Designing a nanobody against a catfish BTB domain

Our target is a BTB domain-containing protein from the catfish family Ictaluridae, possibly just one domain of it. The site we are looking at is mostly helical, with some loop residues, and it mixes aromatic and aliphatic side chains with charges of both signs.

Here is the target: MNYYSYSSQLCDVIIEVEGTHFHAHRSVLCELSPYFRALFVRWNSPGQFIYTIPGVAQKIMKSIIQYGYSQRIRITRKNVQALLEAADYLLVEDIVHLCGQFLEK

And here is the starting nanobody, 120 residues long: QVQLQESGGGLVQPGGSLRLSCAASGLIGSRYFMSWYRQAPGKERELVATTYSGTSSTQYADSVKGRFTISRDNAKNTVSLQMNSLKPEDTAVYYCNLAELYRRSVSDYWGQGTQVTVSS

Numbering runs sequentially along each chain and follows no antibody scheme. All the structures and outcomes you will see are predictions, and real binding may differ.

At the start, the binder's CDR1 reaches target Asp88, Leu91 and Tyr35, while CDR2 meets target Tyr89 and Trp43. CDR3 stretches from target Ala38 and Arg42 to Glu93, and the framework also touches Arg42 and Trp43. We compare each variant with the best design so far, which we call the reference.

1. We begin in CDR3 with L101D, and computed binding goes down sharply. The leucine rests against target Ala38 and Leu91, whereas the aspartate variant cannot be placed reliably on the target at all. The likely trouble is the cost of burying a charge on a nonpolar patch. We keep the leucine.

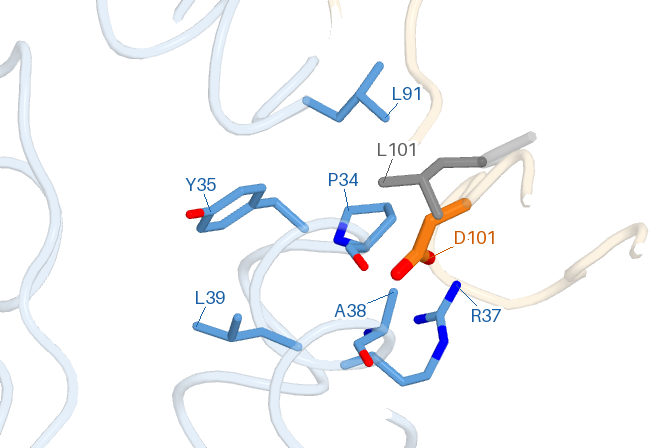
L101D laid onto the earlier design's pose, with the old side chain gray, the new one orange and target residues, including Ala38 and Leu91, blue. In every panel, a dashed line is a polar contact in that particular model; the text counts only contacts that most of the models share.

2. With Y52F, in CDR2, the nanobody is predicted to bind worse. Either ring lies against target Tyr35 and Tyr89, but phenylalanine lacks the hydroxyl, and the hydrogen bond to the Tyr89 backbone disappears. Binder Tyr37 and Asn97 also lose their hydrogen bonds to target Arg42. The hydroxyl may help seat the binder, and Tyr52 stays.

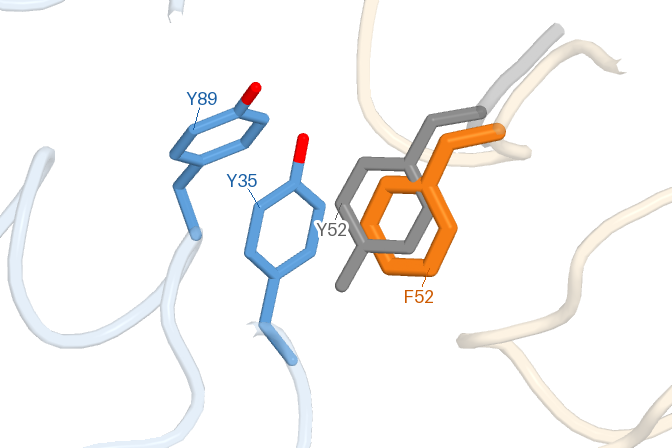
Y52F beside target Tyr35 and Tyr89.

3. Next comes R31H in CDR1, and the modelled interface improves. Histidine preserves arginine's contacts with target Asp88 and Leu91, including the hydrogen bond to the Asp88 backbone, and replaces the salt bridge with a side-chain hydrogen bond. Perhaps a compact ring does a similar job with less flexibility to give up. This variant becomes the reference.

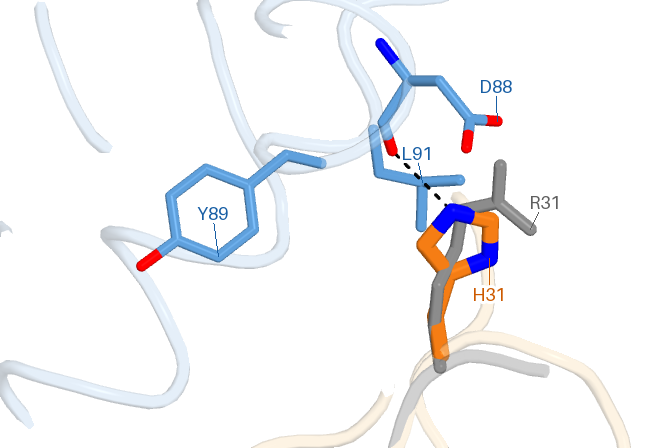
R31H with target Asp88, Tyr89 and Leu91.

4. Pair S57Y in CDR2 with Y102G in CDR3, and computed binding goes down. The new Tyr57 keeps serine's contact with target Pro54 and adds Leu39, while position 102 only grazes the target before and after. Meanwhile, binder His31 loses its side-chain bond to target Asp88, and binder Leu101 leaves target Tyr35. Either added bulk or a looser loop could be responsible, and neither mutation is kept.

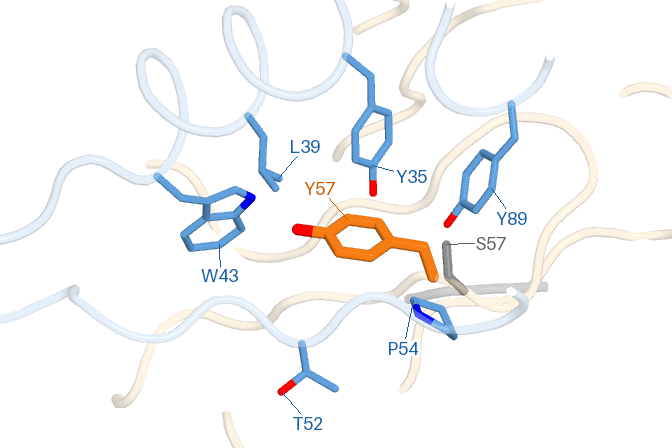
S57Y among target residues including Leu39, Pro54 and Tyr89.

5. The modelled interface deteriorates with D108P, late in CDR3. Aspartate forms a salt bridge with target Arg42, but proline finds no lasting partner. New contacts elsewhere, including a hydrogen bond from binder Ser35 to that arginine, apparently fail to compensate, and binder His31 again loses its bond to the side chain of target Asp88. The reference stands.

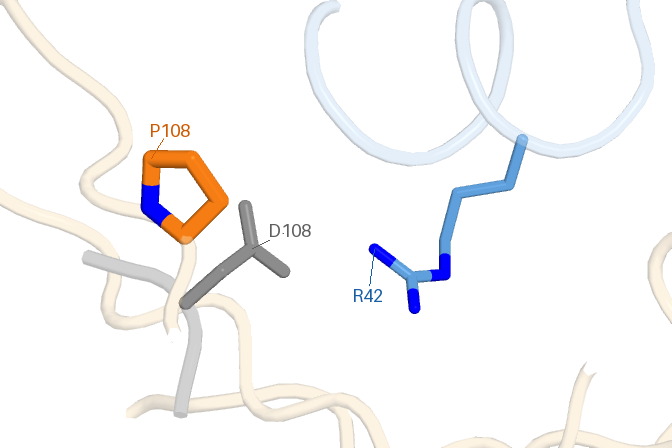
D108P next to target Arg42.

6. Now we combine F33I in CDR1 with L101S in CDR3, and the variant is predicted to bind far worse. In the reference, both residues press against target Tyr35 and Ala38. After the change, no dependable bound arrangement emerges. Removing so much hydrophobic cover probably undermines the interface, though we cannot divide the blame. Both mutations are dropped.

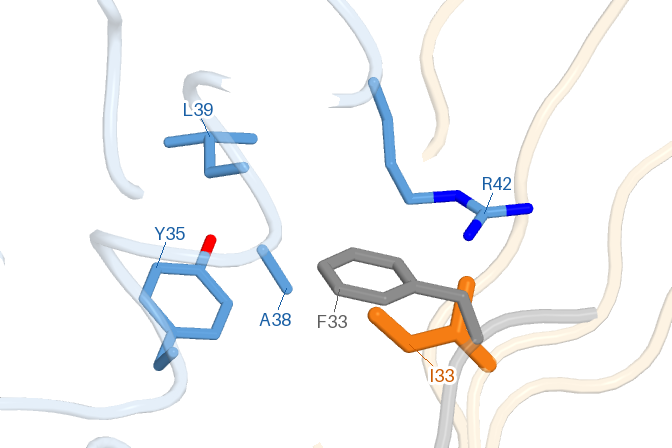
F33I laid onto the earlier design's pose, near target Tyr35, Ala38, Leu39 and Arg42.

7. With D108Q, computed binding goes down. Neutral glutamine only brushes target Arg42, where aspartate makes a salt bridge. As with proline, binder Ser35 gains a bond to that arginine and binder His31 loses one to target Asp88. Both results suggest that the charge pair is useful in this reference, which keeps Asp108.

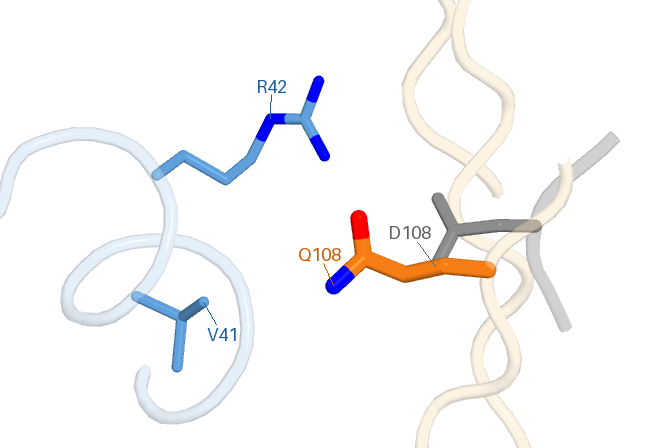
D108Q alongside target Val41 and Arg42.

8. Y102H, on its own, leaves computed binding about the same. Tyrosine skims target Pro34, Arg37 and Leu91, and histidine skims Pro34 and Arg37. Binder Leu101 loses contact with target Ala38, at no evident cost. Here either ring seems acceptable at the rim of the interface, and the reference is unchanged.

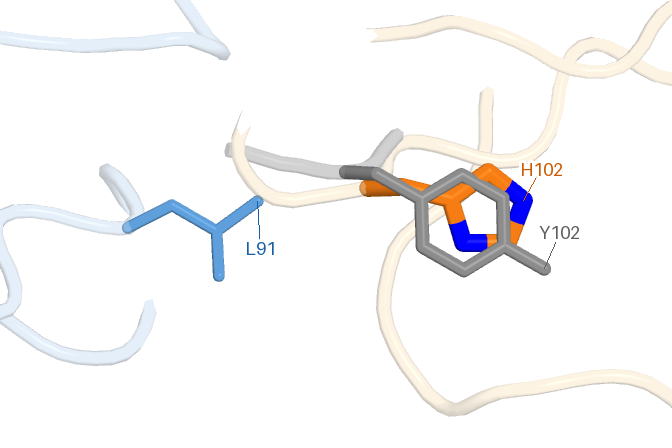
Y102H shown with target Leu91.

9. Take G54R in CDR2 together with A99I and Y102H in CDR3, and the modelled interface improves. Where glycine has no steady partner, Arg54 forms a salt bridge with target Asp88 and lies along Tyr89. Where alanine hardly reaches target Arg42, Ile99 fits against both it and Ala38. His102 remains peripheral. Binder Tyr37 gains a hydrogen bond to the backbone of target Arg42, while binder Asp108 loses its salt bridge and His31 its side-chain bond to target Asp88. The new charge pair and fuller packing are plausible causes, but neither is tested alone. All three mutations enter the reference.

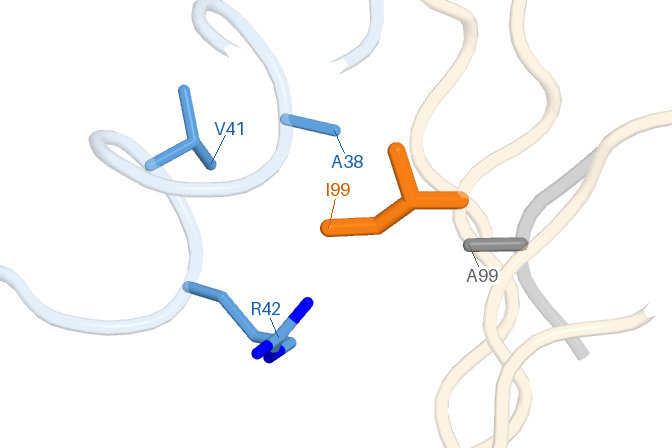
A99I with target Ala38, Val41 and Arg42.

10. We try D108Q on this new reference, and the nanobody is predicted to bind better. Aspartate and glutamine both just graze target Val41, so the contacts do not explain the gain. With the salt bridge already gone, a neutral amide may be easier to accommodate than an unpaired charge. Notice that the same mutation has opposite effects in different backgrounds. We carry Gln108 forward.

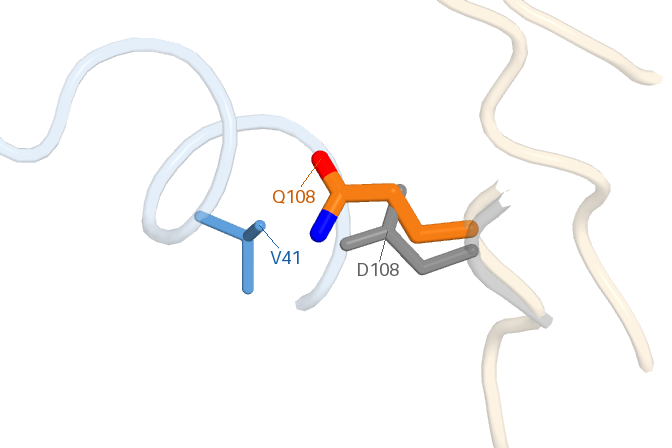
D108Q near target Val41.

11. H102Y restores the original tyrosine, and computed binding goes down steeply. Histidine lightly touches target Pro34 and Leu91, while tyrosine holds no stable contact. In the framework, binder Tyr37 moves its hydrogen bond from the backbone of target Arg42 to that of Trp43. These changes hardly explain so large a loss. Since the two rings were interchangeable earlier, the preference probably depends on the mutations adopted since. His102 stays.

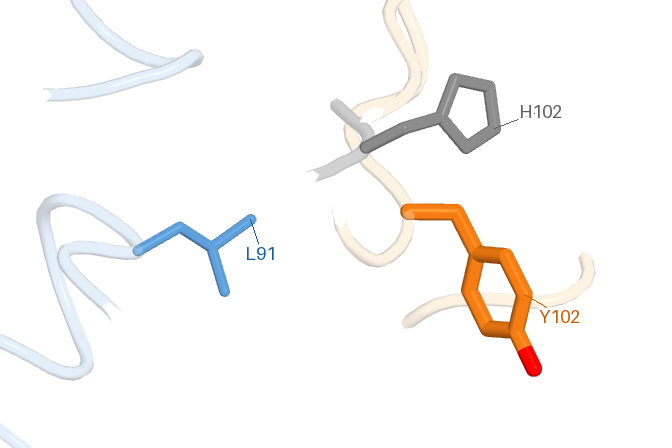
H102Y shown with target Leu91.

12. With L101F and R103Y, both in CDR3, the modelled interface deteriorates badly. In the reference, Leu101 nestles against target Pro34, Tyr35 and Ala38, and Arg103 forms salt bridges with target Glu93 and Asp94. The variant has no trustworthy placement. Crowding by phenylalanine, loss of the positive charge, or both could account for this, and we keep neither change.

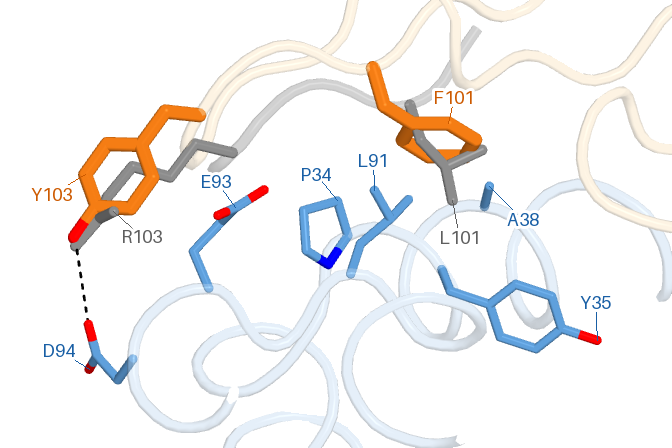
L101F and R103Y with target residues including Pro34, Tyr35, Glu93 and Asp94.

13. A variant carrying S57D, L101G and V106F is predicted to bind much worse. Asp57 still meets target Pro54, but Gly101 gives up nearly all of leucine's packing. In the same loop, Phe106 touches target Val41 instead of Arg37 and Ala38. New hydrogen bonds from the CDR3 backbone to target Arg37 do not rescue it. Given the earlier variants, losing Leu101 is the leading suspect, although it is not isolated here. The reference holds.

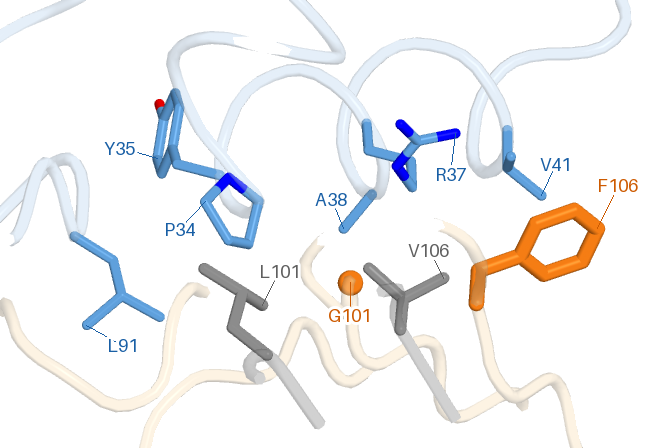
L101G and V106F amid target residues including Pro34, Arg37, Ala38 and Val41.

14. When F33Q in CDR1 comes with T55M in CDR2, computed binding goes a long way down. Phe33 covers target Tyr35, Ala38 and Arg42, whereas glutamine offers only a hydrogen bond to Arg42. Methionine keeps threonine's contact with target Tyr89 and extends to target Pro54 and Gly55. The missing aromatic ring seems the likelier cause, but methionine's bulk may also hurt. Both are set aside.

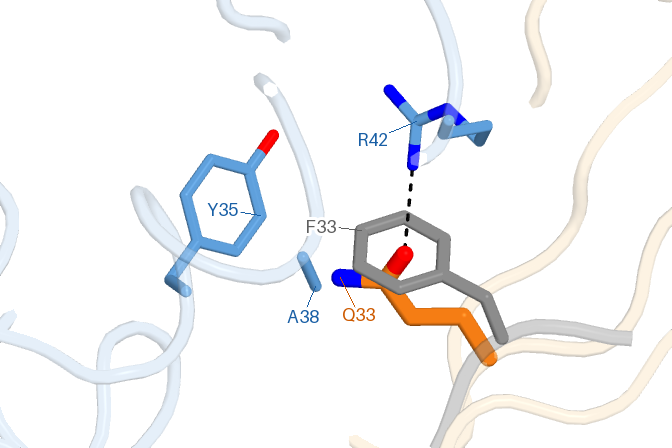
F33Q facing target Tyr35, Ala38 and Arg42.

15. S105E and V106E put neighbouring acids in CDR3, and the modelled interface deteriorates markedly. Ser105 only skims the target, while Val106 sits against target Arg37 and Ala38. Afterwards, Glu105 bonds to Arg37 through its backbone, and Glu106 forms a salt bridge with it. Yet binder Tyr37, Leu47 and Thr50 all lose contacts with target Arg42. The new charge pair may come at the expense of the fit elsewhere, and we leave both mutations behind.

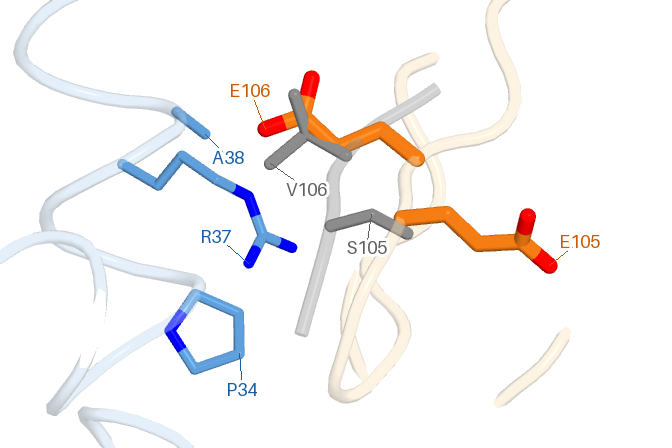
S105E and V106E beside target Pro34, Arg37 and Ala38.

16. For T55G with V106I, computed binding goes up. Glycine gives up threonine's contact with target Tyr89, while isoleucine retains valine's hold on target Arg37 and Ala38 and also reaches Val41. The gain could come from broader hydrophobic packing, from a more relaxed CDR2 turn, or from both. This pair joins the reference.

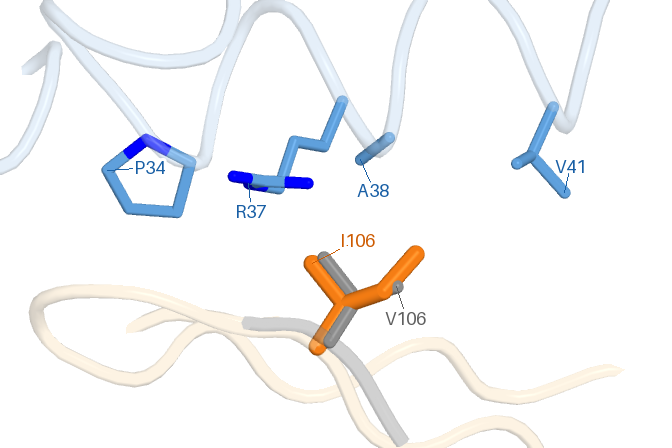
V106I with target Pro34, Arg37, Ala38 and Val41.

17. With S57G in CDR2, the nanobody is predicted to bind about as well as before. Serine touches target Pro54 and hydrogen-bonds to Tyr89, whereas glycine merely brushes Pro54. Those contacts may be worth little, or added backbone freedom may offset their loss. We retain Ser57.

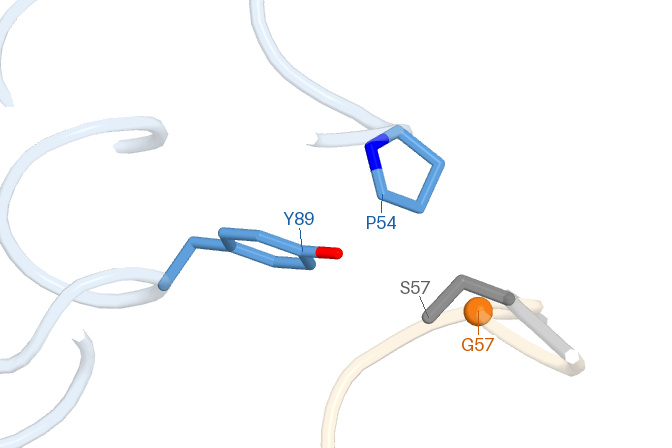
S57G near target Pro54 and Tyr89.

The best design is therefore variant 16, which carries R31H, G54R, T55G, A99I, Y102H, V106I and D108Q. It is predicted to bind far better than the start, and its interface is modelled with confidence.

Here is its sequence: QVQLQESGGGLVQPGGSLRLSCAASGLIGSHYFMSWYRQAPGKERELVATTYSRGSSTQYADSVKGRFTISRDNAKNTVSLQMNSLKPEDTAVYYCNLIELHRRSISQYWGQGTQVTVSS

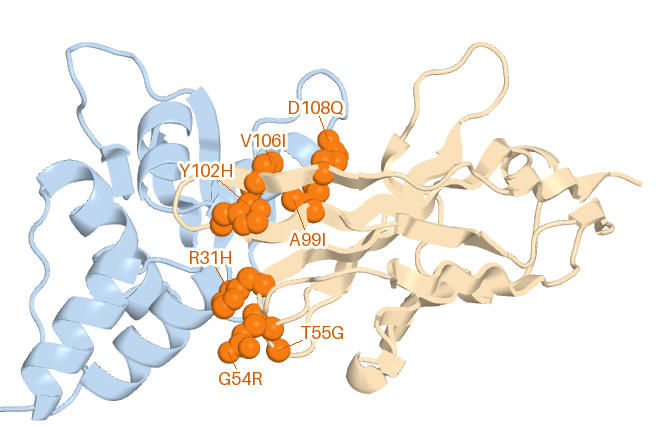
The whole final complex, with the target pale blue, the binder pale orange and side chains that differ from the start as orange spheres.

So what does this target want? At the centre, the predictions favor hydrophobic cover for the target helix running from Pro34 to Arg42. The binder supplies it with an aromatic Phe33 and aliphatic Ile99, Leu101 and Ile106, although each isoleucine arrives alongside other mutations. Beside these, binder Tyr37, Leu47, Thr50 and Gln59 hold target Arg42 and Trp43.

Around that core, the predictions favor well-placed polar groups. Binder Tyr52 offers a ring and a hydroxyl to target Tyr89, and a compact His31 meets target Asp88. Arginines face the acids: binder Arg54 pairs with target Asp88, Arg103 with target Glu93 and Asp94, and Arg104 with target Glu31. At the rim, context matters. Binder His102 is preferred in the later background, and neutral Gln108 is favored only after the aspartate there has lost its salt bridge.

The predictions argue against replacing binder Leu101 or Phe33, removing the Tyr52 hydroxyl, or placing acids together at 105 and 106. An added hydrogen bond or salt bridge seems a poor trade when packing on the central helix is lost with it.